# Three Helices, a Fourth and a Loop: A Case Study in Recognizing a DUF1579 Protein

## The starting design

The target was a DUF1579 domain-containing protein from *Algoriphagus*. Every structure and every binding outcome described here was computed, not measured, so whether any of these designs really binds is unknown.

Target sequence: MKTVFKIYLFAACMMGFLNLAHGQSYDLSPVAQEKMEALAFLVGDWKGSGWMITPDQQRHTFEQIEKVEMQLSGTHLMIEGKGISNGKVIHNALAVISPKEESGQFAFNSFLQSGTSGSFKAELKGEVLYWYPTEQVRYVIQINESGQWHEIGEYNMGTEWFQFFEMTLDKVD

Starting binder sequence: MTKEEFIEEFMKVMSNPDSTEEDREELSKKFREFKKENPDQAKSVVFAVMDKYNKEFPDYLRSLR

The two are predicted to dock like this:
């Protein structure tokens, strides 16, 4: 390749590479936006109550608030939850949900008031969102026929699941 | 099978990263048999395995709501 032609070809390749890098690094991802739209049914402010059974077999009730909004131009879903008992916040968690390459698969990035955080598997099957803080624990989220956020927590007993948690939230104006 | 025997079997299967779906199905059969033989302990055995697992693997459940 002649020296002038090599310089021109190199400059053209660098210009093309810079455009590709800018497109991959800075442009909105229509694919990510489309994937996250599948979770748009959770967007809103929600308030209600629930119960949880702890290992001492005591049933604890709580009031719950969930605030849900799209973030980062619709590429992520943010969920802030607060559990309230006797007028005190007893549980506060932030989740940031991001899409995975596989359809219907998501990363559930959880941040707890303890300062602990982790990234966990989530899966949308139809209109039901499953997320797995562990291999043995799952939460199952859907909107029921009354338009309420209905969520259960289940513990794996092998191939069977035992329910230890339930909450039902109404959408707040 | 006693409650203690089921708890030991549960921990063996569920704490083993190499457990198969067949191992978990066999555990589920043992759980159904335990419940049939011990209906008054069906609920308490679940909480016993949850409590034991949480104490032995606390980071495993750290992201529960």
């Amino acid at each position: 390749m002649k020296t002038v032609f090599k310089i021109y070809l190199f400059a053209a390749c660098m210009m093309g590479f810079l455009n590709l890098a800018h497109g991959q690094s800075y442009d909105l991802s229509p694919v990510a936006q489309e994937k996250m739209e599948a979770l748009a049914f959770l967007v809103g402010d929600w308030k209600g109550s629930g119960w949880m059974i702890t290992p001492d077999q005591q049933r604890h009730t709580f009031e719950q608030i969930e605030k849900v909004e799209m973030q980062l131009s619709g590429t992520h879903l943010m969920i802030e939850g607060k559990g309230i008992s006797n007028g005190k916040v007893i549980h506060n968690a932030l989740a940031v949900i991001s899409p995975k390459e596989e359809s219907g698969q998501f990363a559930f990035n959880s941040f707890l008031q303890s300062g602990t955080s982790g990234s966990f598997k989530a899966e949308l099957k139809g209109e039901v969102l499953y997320w797995y803080p562990t291999e043995q624990v799952r939460y199952v989220i859907q909107i029921n026929e009354s338009g309420q956020w209905h969520e259960i927590g289940e513990y794996n007993m092998g191939t069977e699941w035992f329910q230890f948690f339930e909450m039902t939230l109404d959408k707040v104006d | 099978m006693t409650k203690e025997e089921f708890i030991e079997e549960f921990m063996k299967v569920m704490s083993n990263p190499d457990s198969t779906e067949e191992d978990r199905e066999e555990l589920s059969k043992k759980f159904r048999e335990f419940k049939k033989e011990n209906p008054d302990q069906a609920k308490s055995v679940v909480f016993a395995v949850m409590d034991k697992y949480n104490k032995e693997f606390p980071d495993y459940l750290r992201s529960l709501r």

The binder was a 65-residue minibinder of four helices. In its modelled pose, Phe6 and Phe10 of helix 1, Phe31 of helix 2 and Val46 and Val49 of helix 3 gathered around the target's Met157, a loop residue. Phe47 lay across the target's Ile53, Thr54, Pro55, Gln57 and Phe162. Polar contacts framed this greasy center: binder Ser28 and Glu25 hydrogen-bonded to target Thr159, Arg32 paired with Glu160, and Arg65, at the binder's C-terminal end, formed salt bridges with Glu66 and Glu151.

Each variant below is compared with the parent, meaning the best design up to that point.

## 1. Asn54Asp

This swap, in the loop after helix 3, was predicted to be beneficial, and the variant became the new parent. Asn54 had made only slight contact with the target's Pro55, whereas Asp54 lay against Tyr155. Elsewhere, Arg65 lost its contact with Trp131. The new contact with Tyr155 may have helped, but one contact is a thin explanation for the gain.

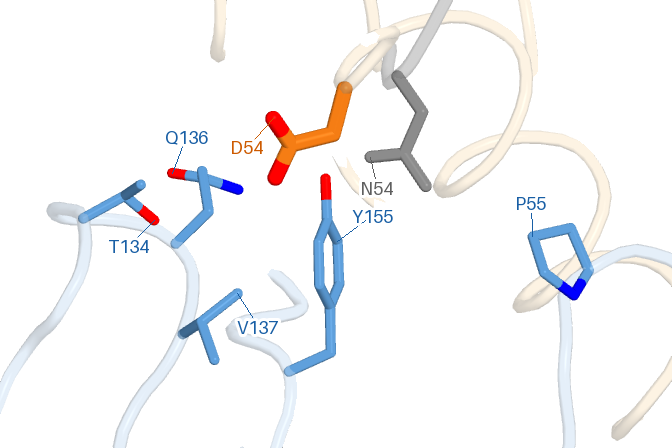
The Asn54Asp swap, with the old side chain in gray, the new one in orange and target residues Pro55, Thr134, Gln136, Val137 and Tyr155 in blue. Each close-up shows one of several predicted models, with close polar atoms joined by dashes; the text goes by what most predictions agree on, which may be fewer bonds.

## 2. Ser44Tyr

Position 44 is on helix 3. Predicted binding was unchanged by the swap, and the parent was kept. Ser44 had only grazed the target's Gln57; Tyr44 covered it more fully, and Ser28 gained a hydrogen bond to the backbone of Met157. The larger ring probably found little to gain from a single polar neighbor.

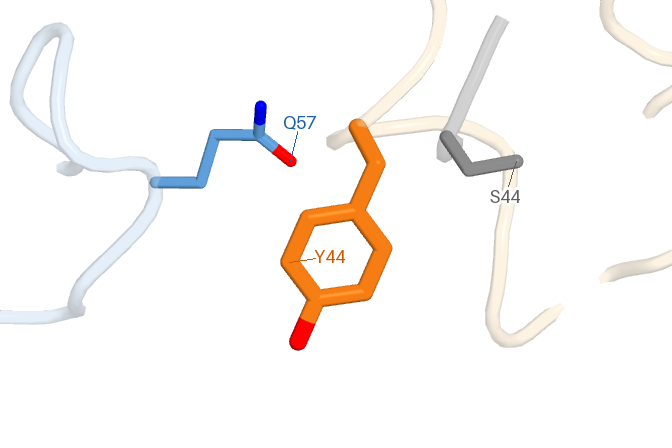
The Ser44Tyr swap beside target residue Gln57.

## 3. Ser63Pro

This helix 4 variant scored level with the parent, which therefore stayed in place. Ser63 had touched the target's Trp131 only lightly, while Pro63 settled against Leu112. At the neighboring position, the backbone of Leu64 lost its hydrogen bond to His91. The new nonpolar contact may have offset that loss.

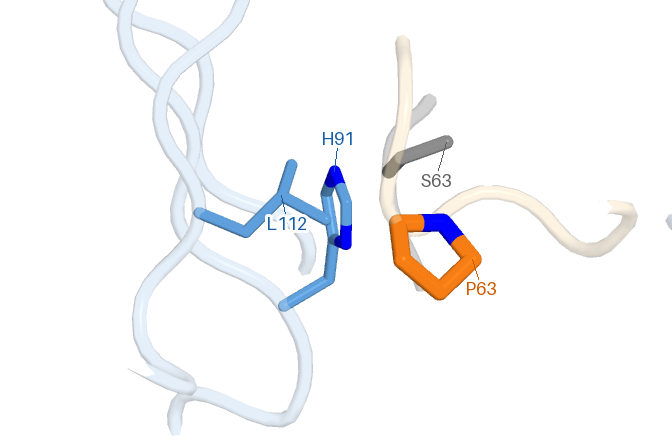
The Ser63Pro swap, with target residues His91 and Leu112.

## 4. Leu64Met

One residue further along helix 4, this swap was predicted to be neutral, and it was not carried forward. The backbone of Leu64 had hydrogen-bonded to the target's His91. With methionine, the backbone bonded to Tyr139 instead, and the side chain touched His91 and Phe165. Both side chains are flexible and nonpolar, which probably explains why the exchange cost so little.

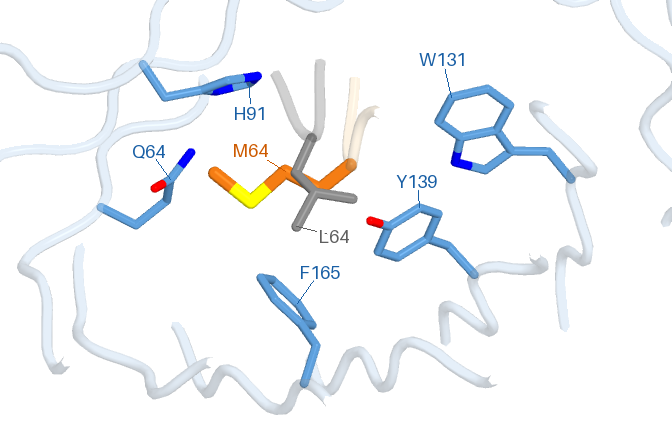
The Leu64Met swap, with target residues Gln64, His91, Trp131, Tyr139 and Phe165.

## 5. Phe47Tyr

The calculation neither favored nor disfavored this helix 3 swap, so the parent stood. Phe47 had covered the target's Ile53, Thr54, Pro55, Gln57 and Phe162. Tyr47 kept Ile53, Gln57 and Phe162 but lost Thr54 and Pro55. Retaining an aromatic ring was probably enough to preserve the predicted binding.

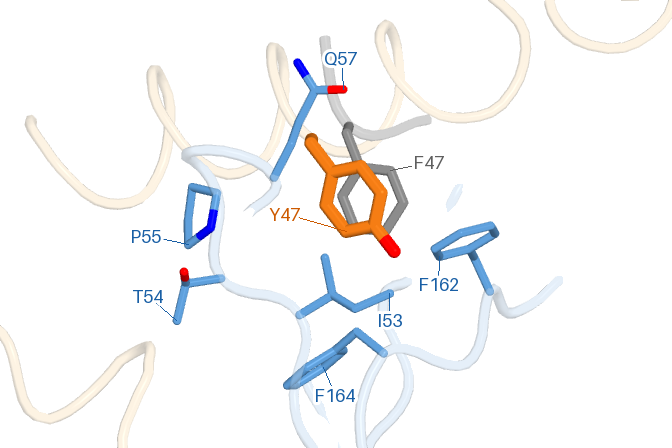
The Phe47Tyr swap, with target residues Ile53, Thr54, Pro55, Gln57, Phe162 and Phe164.

## 6. Val49Ala

Also on helix 3, this swap was predicted to impair binding, and it was dropped. Val49 had rested against the target's Met157. The variant's modelled placement was too uncertain for new contacts to be read. Alanine is smaller than valine, so the likeliest reason is lost nonpolar contact with Met157.

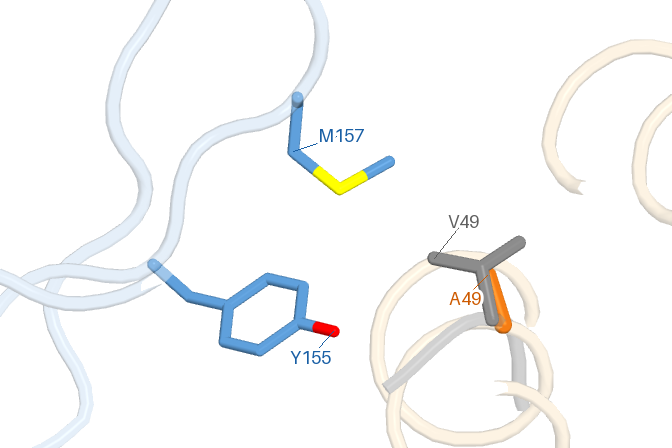
The Val49Ala swap, with target residues Tyr155 and Met157.

## 7. Phe47Arg

At the position where tyrosine had been tried, arginine was strongly disfavored by the calculation, and the parent remained. Phe47 had spread over Ile53, Thr54, Pro55, Gln57 and Phe162 of the target. No reliable pose emerged for the arginine variant, so its contacts are unknown. A charged, non-aromatic side chain is probably a poor substitute on this largely nonpolar patch.

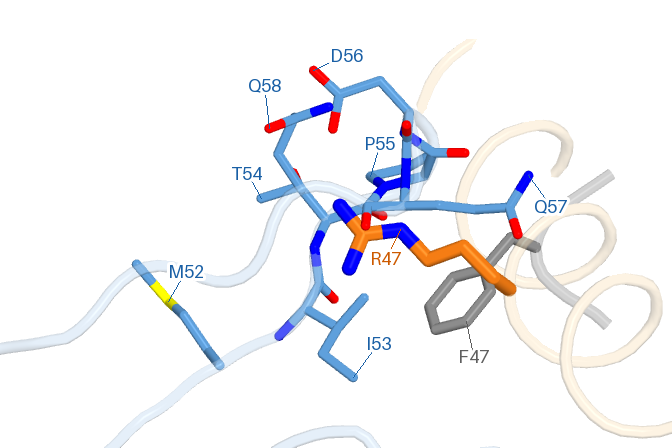
The Phe47Arg swap, with the variant laid onto the earlier design's pose, beside target residues Met52, Ile53, Thr54, Pro55, Asp56, Gln57 and Gln58.

## 8. Lys43Leu

This helix 3 swap brought a large predicted improvement, and the variant became the new parent. Lys43 had touched only the target's Phe162; Leu43 reached Ile53, Gln57 and Phe162. Ser28 gained a hydrogen bond to the backbone of Met157, and Leu64 gained contact with Phe62. Against that, Phe47 lost Phe162 and Met50 lost Phe164. A nonpolar side chain probably suits Ile53 and Phe162 better than a charged one.

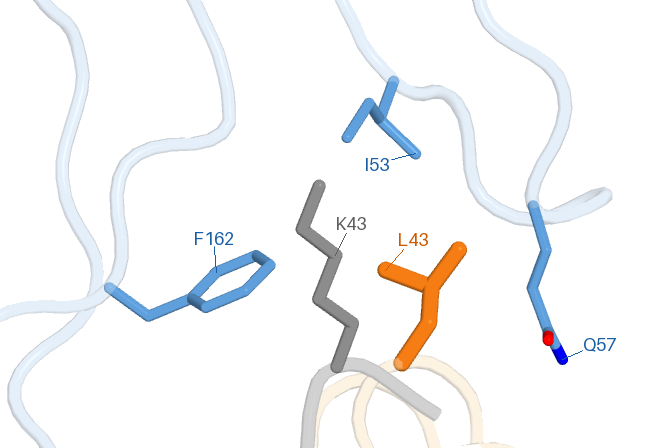
The Lys43Leu swap, with target residues Ile53, Gln57 and Phe162.

## 9. Ser28Gly

Predicted binding was unchanged by this helix 2 swap, and the parent was retained. The Ser28 side chain had hydrogen-bonded to Thr159 and to the backbone of Met157, Thr159 and Glu160. Glycine, which has no such side chain, only skimmed that loop. Leu27 gained contact with Gly158, while Tyr60, Leu64 and Arg65 each lost one contact elsewhere. The serine's hydrogen bonds were therefore probably worth less than their number suggests.

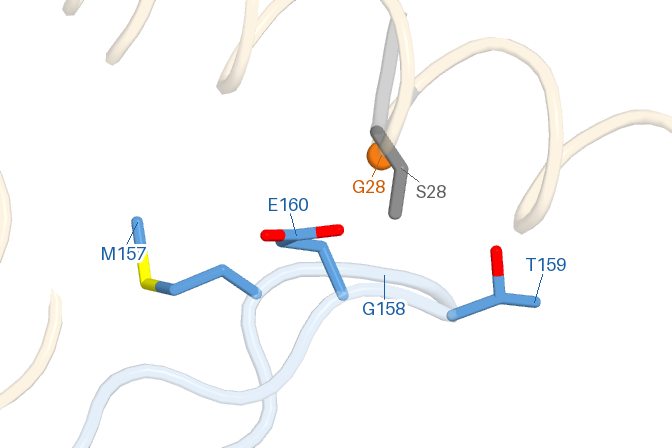
The Ser28Gly swap, with target residues Met157, Gly158, Thr159 and Glu160.

## 10. Arg65Lys

At the C-terminal residue, lysine was predicted to be neutral and did not displace the parent. Arg65 had paired with the target's Glu66 and Glu151, touched Ile79 and Ala93, and hydrogen-bonded to Ser110 through its backbone. Lys65 kept both salt bridges and the backbone bond but lost the contacts with Ile79 and Ala93. Preserving the positive charge probably kept the balance.

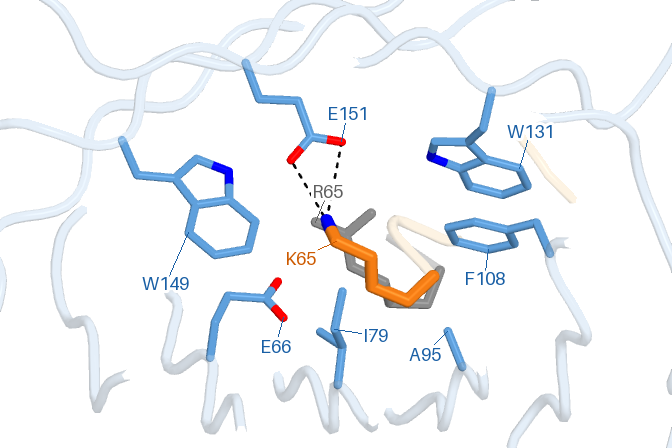
The Arg65Lys swap, with target residues Glu66, Ile79, Ala95, Phe108, Trp131, Trp149 and Glu151.

## 11. Ser28Pro

Proline at position 28 scored far below the parent, which stayed as it was. The serine's hydrogen bonds to Thr159 and to the backbone of the Met157–Glu160 loop were again at stake, and the modelled pose became too unsure to show what replaced them. Because glycine had been tolerated without those bonds, their loss alone is a weak explanation. Proline also tends to disrupt helices, which is the likelier cause.

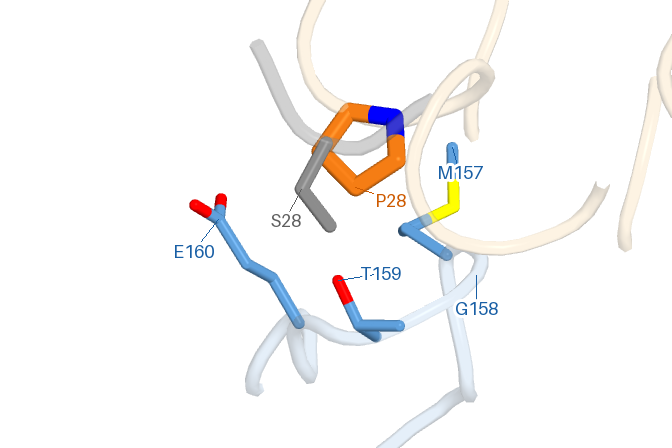
The Ser28Pro swap, with target residues Met157, Gly158, Thr159 and Glu160.

## 12. Tyr53Phe

This helix 3 swap left predicted binding level, and the parent was kept. Tyr53 had lain against the target's Gln136, and Phe53 did the same. In this parent the tyrosine made no hydrogen bond to the target, so removing its hydroxyl probably cost little. Small contacts from Phe31 to Glu160 and from Leu64 to Phe62 disappeared.

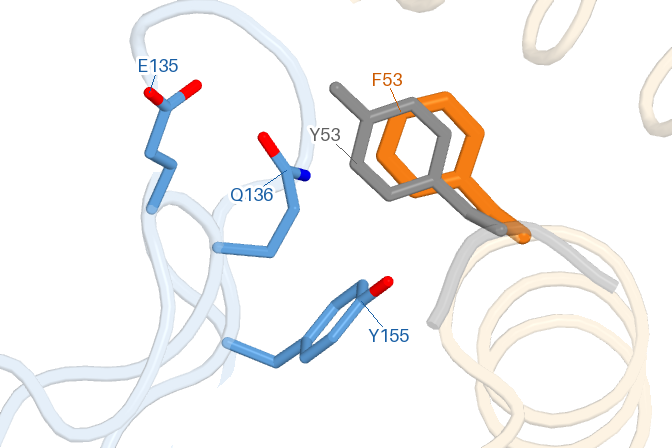
The Tyr53Phe swap, with target residues Glu135, Gln136 and Tyr155.

## 13. Ser28Leu

Leucine at position 28 was heavily disfavored by the calculation, and the variant was set aside. Ser28 had bonded to Thr159 and to the backbone of Met157, Thr159 and Glu160. The leucine variant gave no dependable pose. Since glycine was tolerated here, the trouble probably lies in leucine's bulk against this loop more than in the missing hydrogen bonds.

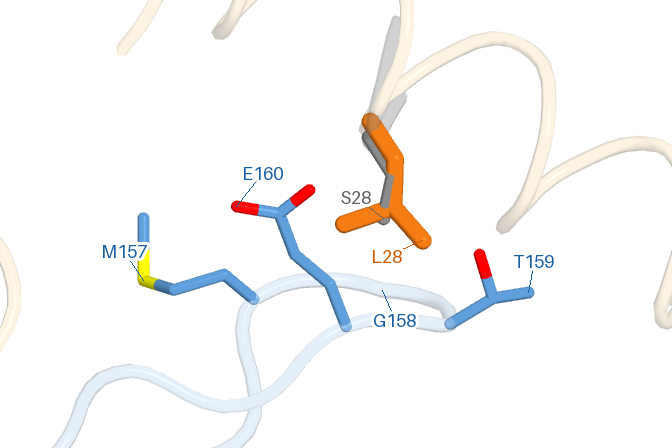
The Ser28Leu swap, with the variant laid onto the earlier design's pose, beside target residues Met157, Gly158, Thr159 and Glu160.

## 14. Lys35Arg

On helix 2, this exchange of one basic residue for another was predicted to be neutral, so the parent did not change. Lys35 had formed a salt bridge with the target's Glu160, and Arg35 formed it too. Keeping the charge pair probably explains the result. Minor contacts shifted at Phe31, Tyr60 and Ser63.

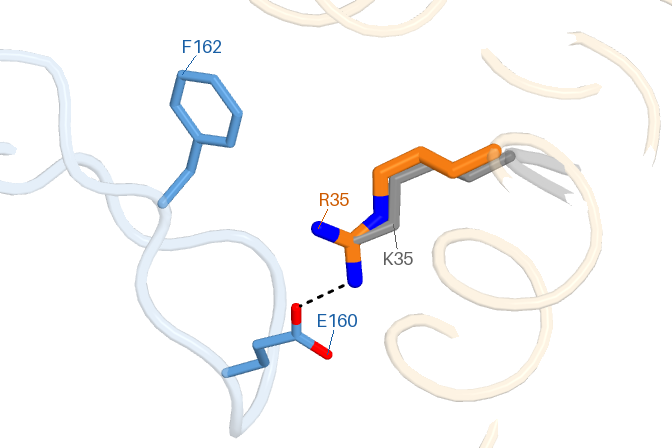
The Lys35Arg swap, with target residues Glu160 and Phe162.

## 15. Arg65Glu

Reversing the charge at the C-terminal residue was predicted to improve binding greatly, and the variant became the new parent. Arg65 had paired with Glu66 and Glu151 of the target. In the variant the binder's pose shifted, and Glu65 instead met Thr54, Asp56 and His60, hydrogen-bonding to Thr54 and to the backbone of Asp56. Tyr60 also gained a hydrogen bond to His91. Glu65 sat near the like-charged Asp56, a probable cost. The new polar contacts may have outweighed it, though the shift makes their share hard to judge.

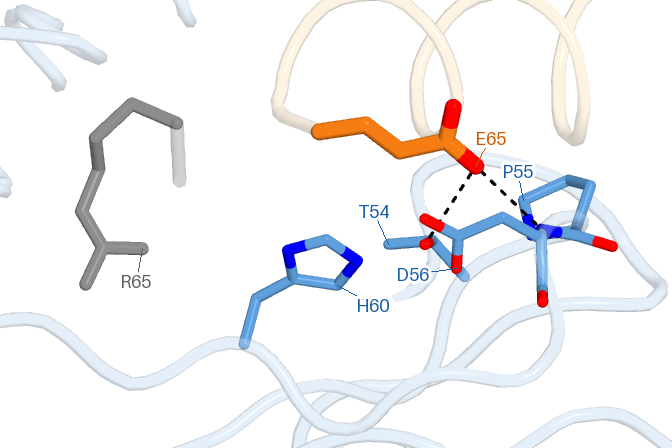
The Arg65Glu swap, with the old binder laid onto the new pose, beside target residues Thr54, Pro55, Asp56 and His60.

## 16. Leu64Phe

This helix 4 swap was predicted to be strongly deleterious, and the parent held. Leu64 had touched the target's Met52; Phe64 touched Met52, Phe62 and Ile90. Yet the pose shifted, Tyr60 lost His91, and Glu65 lost its bond to the backbone of Asp56. The larger ring probably gained its own contacts at the expense of its neighbors'.

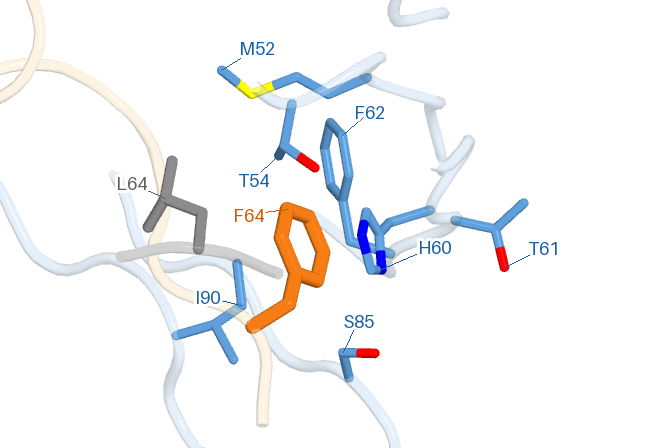
The Leu64Phe swap, with target residues Met52, Thr54, His60, Thr61, Phe62, Ser85 and Ile90.

## 17. Ala42Val

Predicted binding was reduced by this helix 3 swap, which was not adopted. Ala42 had made no steady contact with the target, and Val42 only brushed Phe162. Meanwhile Tyr60 lost its hydrogen bond to His91, and Leu61 lost Thr54 and Pro55. The extra bulk may have disturbed the fit, though the contacts do not show how.

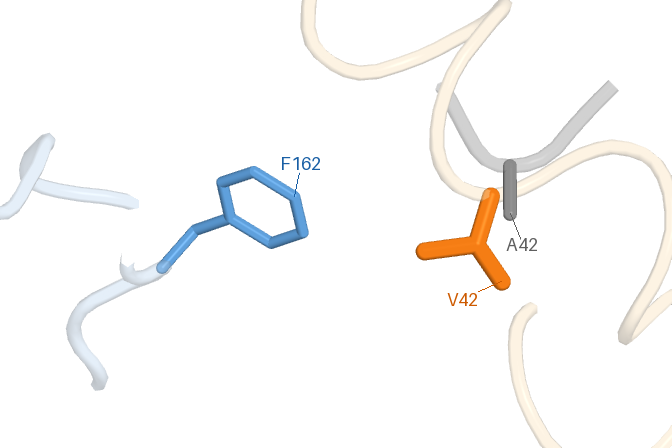
The Ala42Val swap beside target residue Phe162.

## 18. Arg24Lys

The calculation saw no meaningful difference when this helix 2 residue was swapped, and the parent carried on. Arg24 had rested against the target's Gly158, and Lys24 did likewise. Two long, positively charged side chains probably serve equally well beside a residue with no side chain to engage.

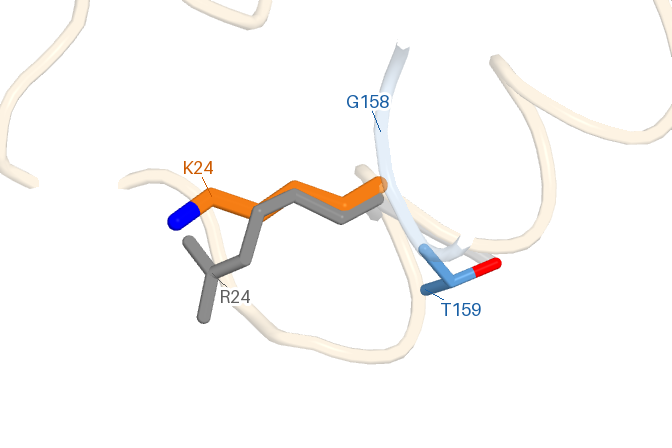
The Arg24Lys swap, with target residues Gly158 and Thr159.

## 19. Arg62Ile

This helix 4 swap scored below the parent and was not kept. Arg62 had lain against the target's Pro55, while Ile62 made only slight contact with Met52 and Tyr139. The pose shifted: Tyr60 lost His91 and Glu65 lost its hydrogen bond to Thr54, although Leu64 gained His91 and Phe165. The shorter, uncharged side chain was probably a poor replacement here.

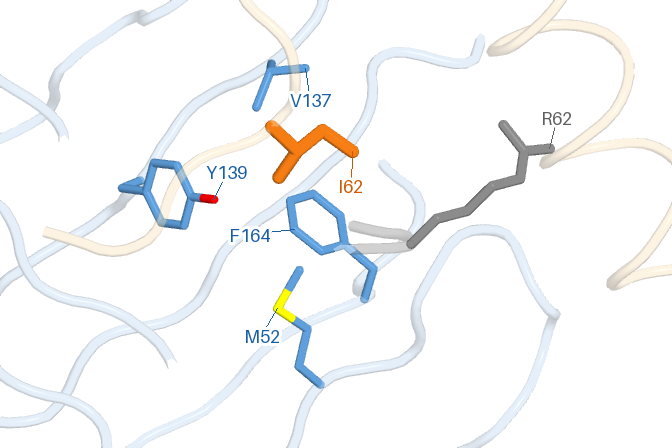
The Arg62Ile swap, with the old binder laid onto the new pose, beside target residues Met52, Val137, Tyr139 and Phe164.

## The best design

The best design was the parent from variant 15, which combined Asn54Asp, Lys43Leu and Arg65Glu. Its predicted binding was far better than that of the starting design.

Best binder sequence: MTKEEFIEEFMKVMSNPDSTEEDREELSKKFREFKKENPDQALSVVFAVMDKYDKEFPDYLRSLE

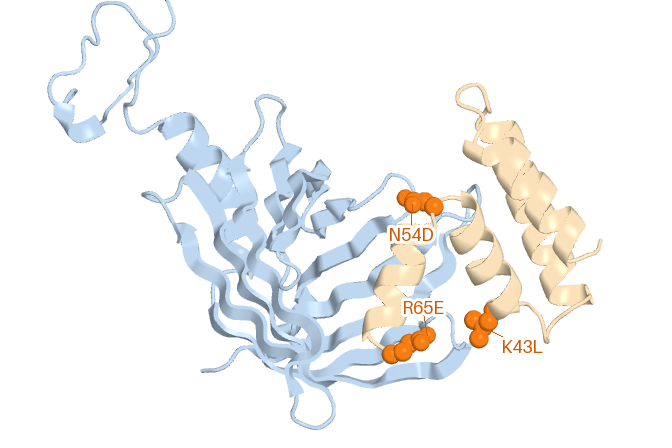
The whole complex, with the target in pale blue, the binder in pale orange and the side chains that differ from the start as orange spheres.

## What this target wants from a binder

The predictions favored a nonpolar helix 3 against the target's Ile53, Met157 and Phe162. Position 43 gained greatly from leucine in place of lysine. Position 47 accepted phenylalanine or tyrosine but not arginine, so an aromatic residue is the safer choice. Position 49 favored valine over the smaller alanine. Phe6, Phe10, Phe31 and Val46 also met Met157, but they were never varied, so their importance is only inferred.

Facing the Met157–Glu160 loop, position 28 called for something small: serine and glycine scored alike, while leucine and proline were strongly disfavored. Nearby, positions 24 and 35 accepted either lysine or arginine; no uncharged residue was tried at either.

Near the C-terminus, glutamate at position 65 was favored beside Thr54 and His60, but its benefit came with a shifted pose and a nearby Asp56. Lysine and arginine had been equivalent there in the earlier pose. Position 62 favored arginine over isoleucine. Position 64 tolerated leucine or methionine in the earlier pose, and phenylalanine was strongly disfavored in the later one. Aspartate was favored at position 54, for reasons the contacts only partly explain.

Positions 44, 53 and 63 were forgiving of the single swap tried at each. What the predictions advise against is charge on the nonpolar patch at position 47, bulk at positions 28 and 42, and any swap that costs Tyr60 its contact with His91: that loss accompanied all three unfavorable variants of the last parent, although it was never tested alone.